A protein surface that sets hydrophobic side chains among acids and bases poses a difficult chemical problem, because a partner must cover the former without stranding the charges of the latter. The site considered here, on a glyoxalase/fosfomycin resistance/dioxygenase domain-containing protein from Pedobacter, was of this kind.

The target had the sequence: MSNVIRYASVYIQNETESISFYTQYLKFTFCENVKLGVDEEWWILRKDERAETGIILIKLSTKALSKSTLILHTHDCILAYCRLREAGATELSTPLYSSLGLSFSFYDPNGNKIMLLEERKYNDLEI

The starting design was an 83-residue minibinder: QELSEEEKEEILEEIKEKFEEFGVEEKFEGSGESYFRNPDIQLLYDPEEKKFTVFPRSKKKEKPLEKKKTLKQVLKLLKEEQQ

A model of the two together, with the target as the first chain:
């Protein structure tokens, strides 16, 4: 069995606003737009053309859509927090510890939650 | 009265000077909070309150997040980490 996660997806209401959010704040690259009939449209984002994973922004013709949480890796959670705040991102939570490590969250224009996680295994750092 | 921008910058320079002894370097200086760290500790500084939020990177698992620490309190923590 060799299944791997290829894309995470979130629902969006406005493609221009949503693409701008993910490319400007999270530094994704827009790669491809795909129409799946009259009711569904995708915008595929990756870090670059060679990236093995990415995000699909999904627009449905129906209006009532669920909200999702995306958990993204960062090498330095506090630095990312500072840079996003300086860039004008709003509704940022304060960086906090969990069993997974140090993280904070904010929201895209559609109400989807974006969590940036710096993984740490504090229990494994014995000296 | 609130601090002028010049006064905030003078305090920030004092912080950088006092942190040098402990190997704490500035990683980000923005219009708001500033970020300082060394291998054992990460610090966010709020220039309006003159307070730090302390994010321990300590190898001891029970060191909690500490908020609203003064420069004096942070320097004490840094001296304790050297022991």
């Amino acid at each position: 069995m060799s299944n791997v996660i290829r894309y995470a997806s979130v629902y969006i209401q406005n493609e221009t606003e949503s693409i701008s959010f993910y490319t400007q704040y999270l530094k994704f690259t827009f790669c491809e737009n795909v129409k799946l009939g009259v009711d569904e449209e995708w915008w595929i984002l990756r870090k670059d053309e060679r990236a093995e994973t990415g995000i699909i922004l999904i627009k449905l013709s129906t209006k009532a859509l669920s909200k999702s949480t995306l958990i993204l890796h960062t090498h330095d959670c506090i630095l990312a927090y500072c840079r996003l705040r300086e860039a004008g991102a709003t509704e940022l939570s304060t960086p906090l510890y969990s069993s997974l490590g140090l993280s904070f969250s904010f929201y895209d224009p559609n109400g989807n939650k974006i969590m940036l996680l710096e993984e740490r295994k504090y229990n494994d750092l014995e000296i | 009265q609130e601090l002028s921008e010049e006064e905030k910058e003078e305090i920030l320079e004092e912080i950088k000077e006092k942190f040098e002894e402990f190997g704490v370097e500035e990683k980000f200086e923005g219009s708001g909070e500033s970020y300082f760290r060394n291998p054992d500790i990460q610090l966010l500084y709020d220039p309006e309150e003159k307070k730090f939020t302390v994010f321990p990177r300590s190898k001891k698992k029970e060191k909690p997040l500490e908020k609203k620490k003064t420069l004096k309190q942070v320097l004490k923590l840094l001296k304790e980490e050297q022991q």

All structures and outcomes below were predicted computationally, and none was measured. In the starting model, the binder's strands lay against target residues I78, L79, Y81 and C82, with the charged D76, R85, E86 and R120 nearby. Each variant was made from and compared with the template, the best design up to that point, and its substitutions were retained only if it improved on that design.

As a variant of the starting template, S31G with L44F and L65I was predicted to be a far weaker binder. Binder S31 had hydrogen-bonded to target E86, while L44 had rested on target I78 and Y81, and L65 on target L96. The variant could not be placed reliably on the target, so no new contacts were available to explain the loss.

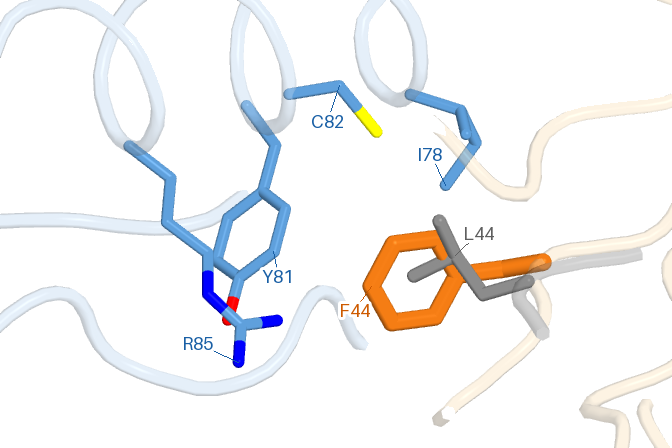
L44F is shown with the old side chain in gray, the new one in orange, and target I78, Y81, C82 and R85 in blue. Here and below, any dashes link polar atoms that lie close in one sampled model; the description keeps to bonds found in a majority of the models.

Following Q42R, the target was expected to be bound better than by the template. The glutamine, on the binder's third strand, had contacted target I78 and hydrogen-bonded to R120. Arginine kept the I78 contact and formed salt bridges with target D76 and E118, suggesting that a long cation suited this acidic patch. Near target R120, binder K60 gained a backbone hydrogen bond and R57 no longer presented a like charge. This variant became the template.

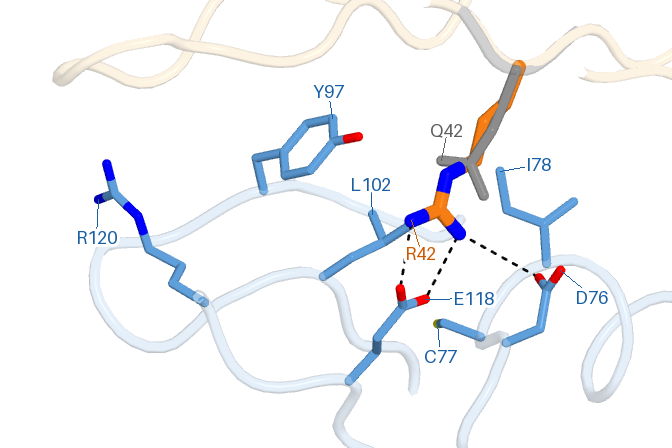
Q42R is shown with target D76, I78, E118 and R120.

The computed consequence of E33R, R42S and E62G together was roughly preserved binding. Position 33 exchanged its salt bridge with target R85 for packing between like charges, serine 42 lost the bridges to target D76 and E118, and position 62 remained unengaged. The binder shifted, however, and new contacts, including a salt bridge from its R57 to target E118, may have compensated.

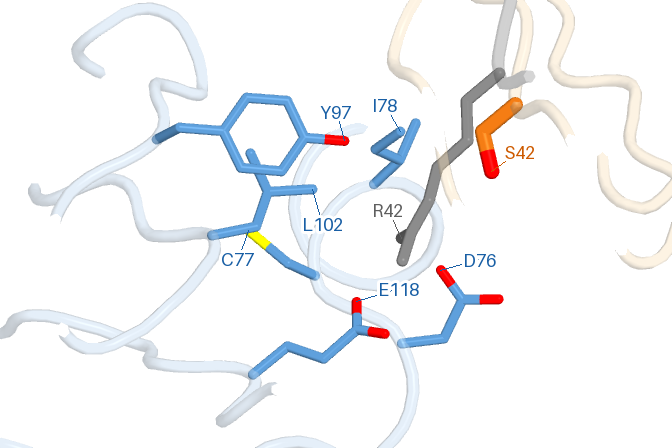
R42S is shown with target D76, I78 and E118.

The K63L variant was predicted to bind about as well as the template. The loop lysine had made no lasting contact, and leucine only grazed target Y97, probably burying too little surface to matter. The backbone hydrogen bond between binder K60 and target R120 disappeared without evident cost.

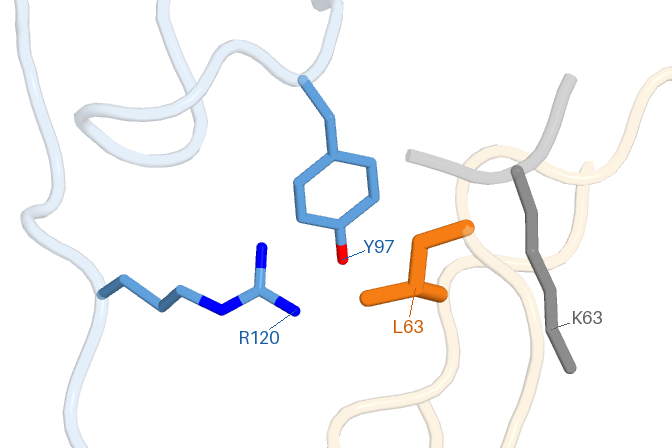
K63L is shown with target Y97 and R120.

Relative to the template, G30D gave a far weaker modelled binder. The loop glycine had scarcely reached target E86; aspartate formed a salt bridge with target R85 but brought negative charge close to E86. The neighbouring binder S31 lost its hydrogen bonds to E86, a disruption that plausibly outweighed the new bridge.

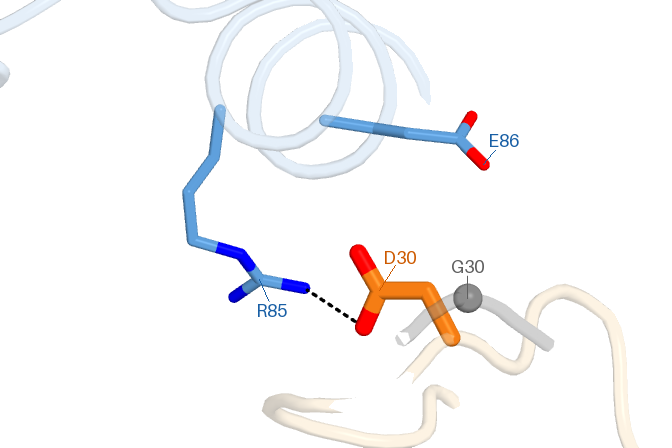
G30D is shown with target R85 and E86.

Following S31A, E33Y and R42Y, the target was expected to be bound worse than by the template. Alanine 31 and tyrosine 33 replaced polar bonds to target E86 and R85 with simple packing. Tyrosine 42 lay against target I78, L102 and E118, but offered only a hydrogen bond to E118 in place of arginine's salt bridges. Binder L44 also lost contact with target I78 and Y81, and these losses could not be weighed separately.

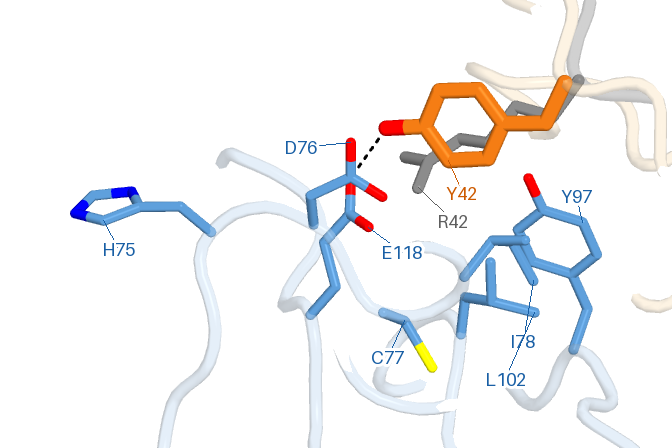
R42Y is shown with target D76, I78, L102 and E118.

The predicted consequence of E33Q was essentially preserved binding. Glutamine lay against target R85 and hydrogen-bonded to it where glutamate had formed a salt bridge. A negative charge at this loop position therefore appeared dispensable.

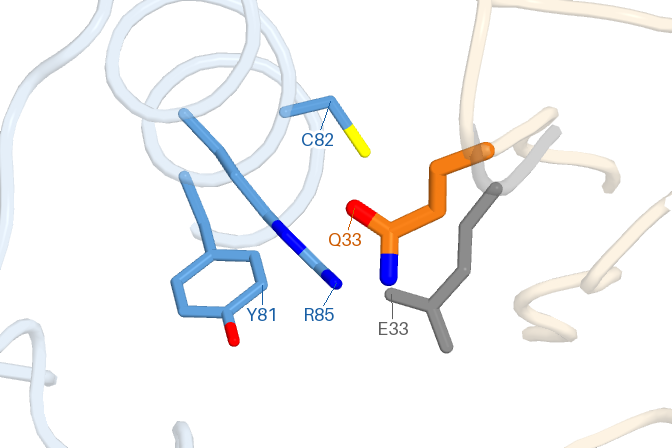
E33Q is shown with target Y81, C82 and R85.

The variant carrying F28L, S31N and S58Q was computed to bind far less avidly than the template. On the binder's first strand, F28 had spanned target L79, C82, R83 and E86, whereas the smaller leucine reached only C82. Asparagine 31 lost the hydrogen bonds to target E86. Glutamine 58 did more than the marginal serine it replaced, contacting target Y97 and R120 and bonding to the S98 backbone, but evidently could not compensate.

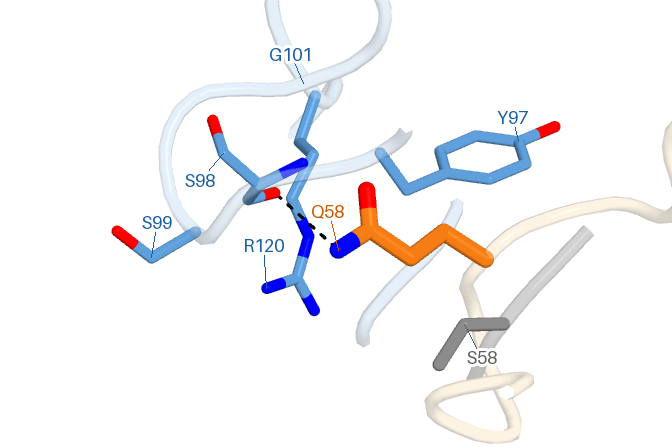
S58Q is shown with target Y97, S98 and R120.

As a variant of the template, F28L with E33T and R57H was a far weaker predicted binder. Leucine 28 kept target L79 and C82 but gave up R83 and E86, and binder S31 lost its backbone hydrogen bond to E86. Threonine 33 no longer engaged target R85, while position 57 still only brushed target Y97. The recurrence of F28L in a large loss suggested that the aromatic ring mattered, although it was never changed alone.

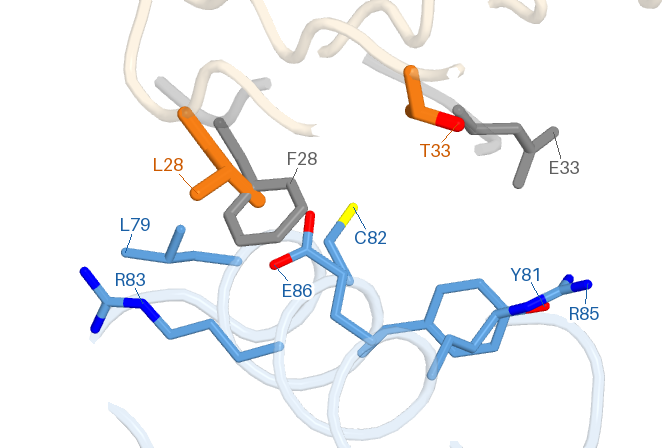
F28L and E33T are shown with target L79, C82, R83, R85 and E86.

Following K27L, F55Y and E62D, the target was expected to be bound about as well as by the template. On the fourth strand, tyrosine 55 retained phenylalanine's packing against target I78 and P95, and added contact with L102 and a hydrogen bond to the P95 backbone. Binder position 27 stayed peripheral and position 62 unengaged. Losses between binder Y35 and target C82, and between binder K60 and target R120, may have offset any gain.

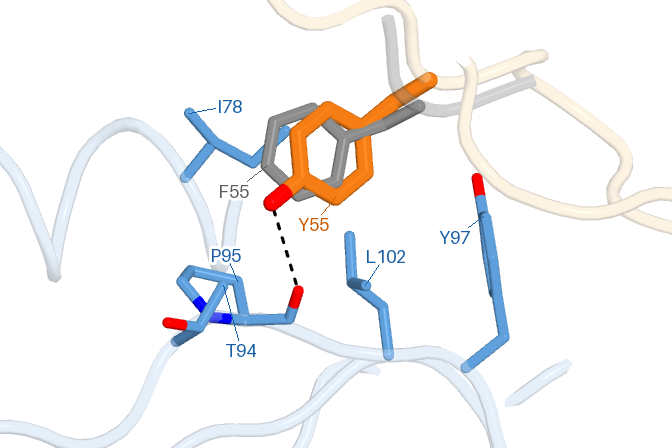
F55Y is shown with target I78, P95 and L102.

The computed consequence of R42K, L44M and P56E was greatly weakened binding. In the template, R42 had bridged target D76 and E118, L44 had covered target I78 and Y81, and P56 had lightly touched target Y97. Lysine lacks arginine's broad hydrogen-bonding group, but no dependable arrangement of the complex emerged and the cause remained unresolved.

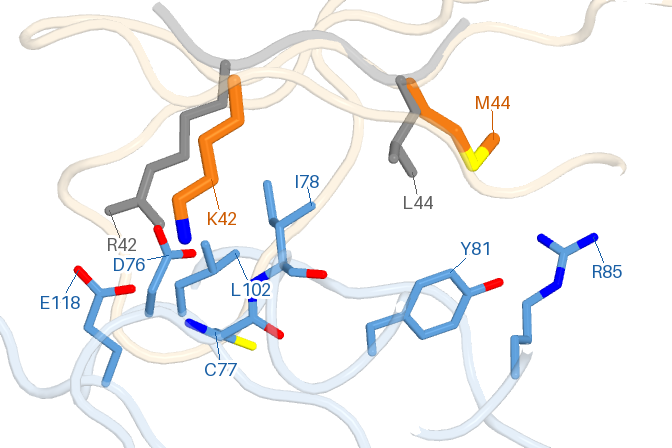
R42K and L44M, laid onto the template's pose, are shown with target D76, I78, Y81 and E118.

The variant combining G32D, E33Q and D40L was predicted to bind more avidly than the template. Where glycine had hardly touched target E86, aspartate 32 took over the salt bridge to target R85, and glutamine 33 settled against target C82. The aspartate lay near the like charge of E86, as in G30D, but here binder S31 kept its hydrogen bonds. Position 40 made no stable contact in either form. Since E33Q alone had been neutral, the gain probably required at least one of its companions. All three were carried into the new template.

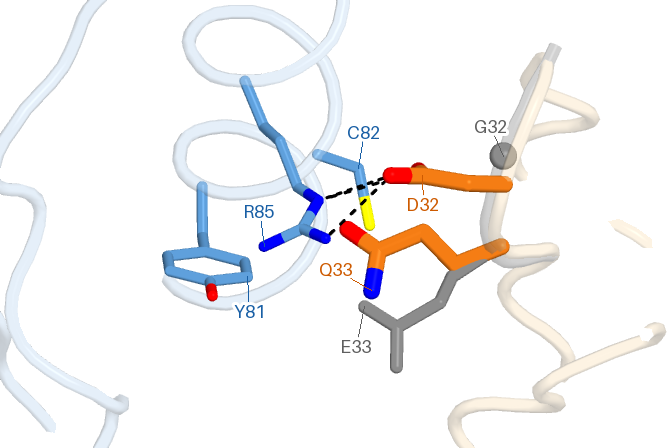
E33Q and G32D are shown with target Y81, C82 and R85.

Relative to this template, D32Y with Y35W and E62Y gave a far weaker modelled binder. On the second strand, tryptophan 35 still covered target I78 and L79, but lost tyrosine's hydrogen bond to D76 and its packing against D76 and C82. The salt bridges from binder D32 to target R85 and from binder E62 to target R120, the latter present in this template, also vanished. The combined loss of polar contacts was a plausible cause.

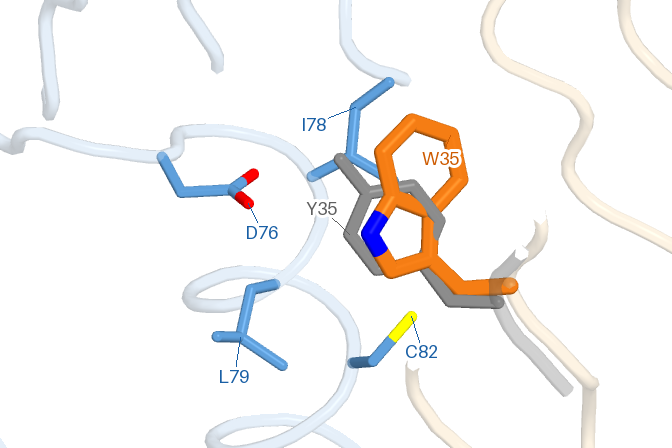
Y35W is shown with target D76, I78, L79 and C82.

Following D32E, R37E and L65E, the target was expected to be bound about as well as by the template. Glutamate 32 maintained the salt bridge to target R85. Glutamate 37 turned a bridge with target D76 into a like-charge approach, but binder K27 paired with D76 instead, perhaps cushioning the reversal. Position 65 lost its contact with target L96.

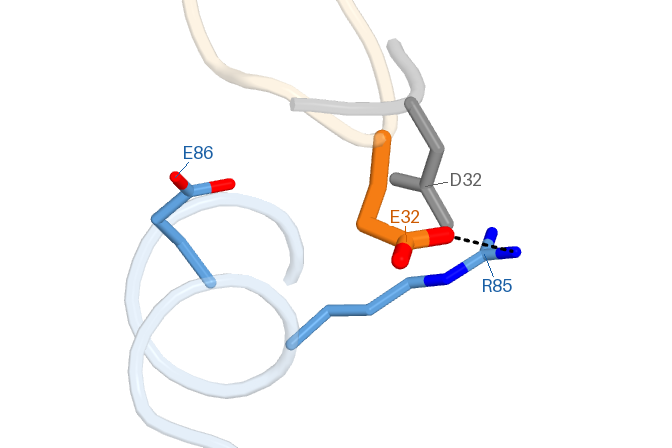
D32E is shown with target R85 and E86.

The predicted consequence of V24A was weakened binding. Neither residue at this loop position steadily touched the target. Elsewhere, binder R57 and K59 gained polar bonds to target D124 and R120, respectively, while binder L65 left target L96, a loss tolerated in other variants. The contacts did not explain the result.

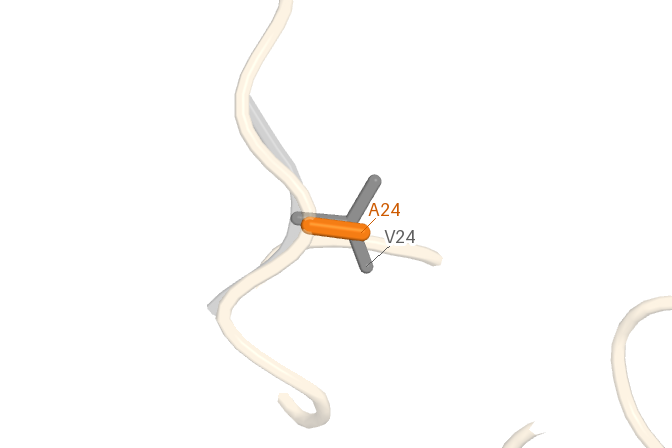
V24A is shown with no target residue near enough to be drawn.

The variant with S31Q, Y35H and K59R was computed to bind far less avidly than the template. Glutamine 31 kept only the backbone hydrogen bond to target E86. Histidine 35, like tryptophan, retained target I78 and L79 but lost D76 and C82, while position 59 remained at the margin. The changes at positions 31 and 35 were thus the likelier causes.

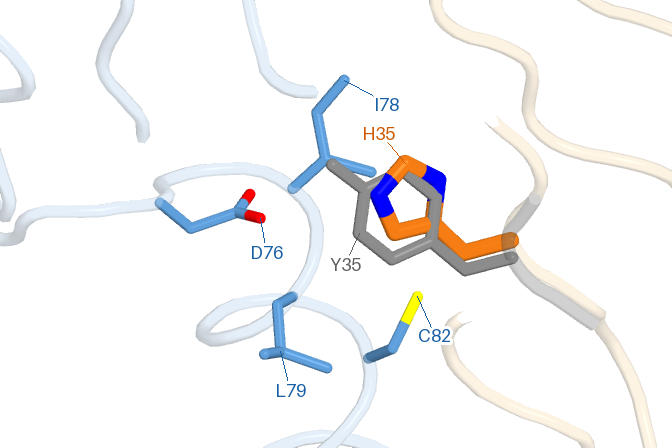
Y35H is shown with target D76, I78, L79 and C82.

As a variant of the template, E62P was predicted to be about equally effective. The loop exchanged its salt bridge to target R120 for proline packing against target Y97 and S98, while binder P56 ceased to pack against Y97. These changes apparently balanced, and the template was kept.

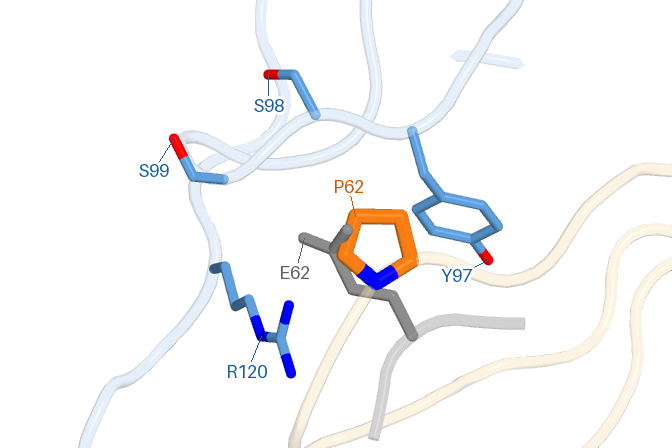
E62P is shown with target Y97, S98 and R120.

The best design overall carried G32D, E33Q, D40L and Q42R. It had a confidently modelled interface and was predicted to bind better than the starting design.

Its sequence was: QELSEEEKEEILEEIKEKFEEFGVEEKFEGSDQSYFRNPLIRLLYDPEEKKFTVFPRSKKKEKPLEKKKTLKQVLKLLKEEQQ

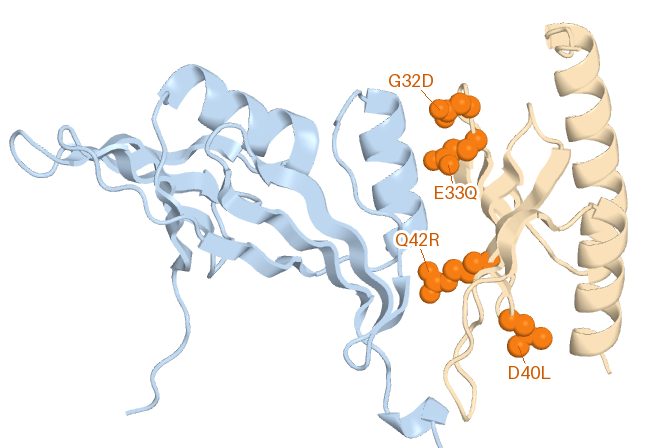
The final complex is shown with the target in pale blue, the binder in pale orange, and the side chains that differ from the start as orange spheres.

Taken together, the predictions favored a binder that covered the target's helical face around I78, L79 and C82 with aromatic and aliphatic side chains: phenylalanine at 28, tyrosine at 35, leucine at 44, and phenylalanine or tyrosine at 55. Of the residues examined at position 35, only tyrosine also hydrogen-bonded to target D76. Around this core, they favored arginine at 42 to bridge target D76 and E118, serine at 31 to hydrogen-bond to target E86, and an acid at 32, accompanied by glutamine at 33, to pair with target R85. Binder positions 62 and 63 were permissive.

The predictions disfavored aspartate at binder position 30 and alanine at 24 and, on the less direct evidence of combined substitutions, leucine at 28, tryptophan or histidine at 35, and replacement of S31. An added salt bridge or packing contact did not in itself ensure better predicted binding, particularly when it came at the expense of the hydrogen bonds to target E86.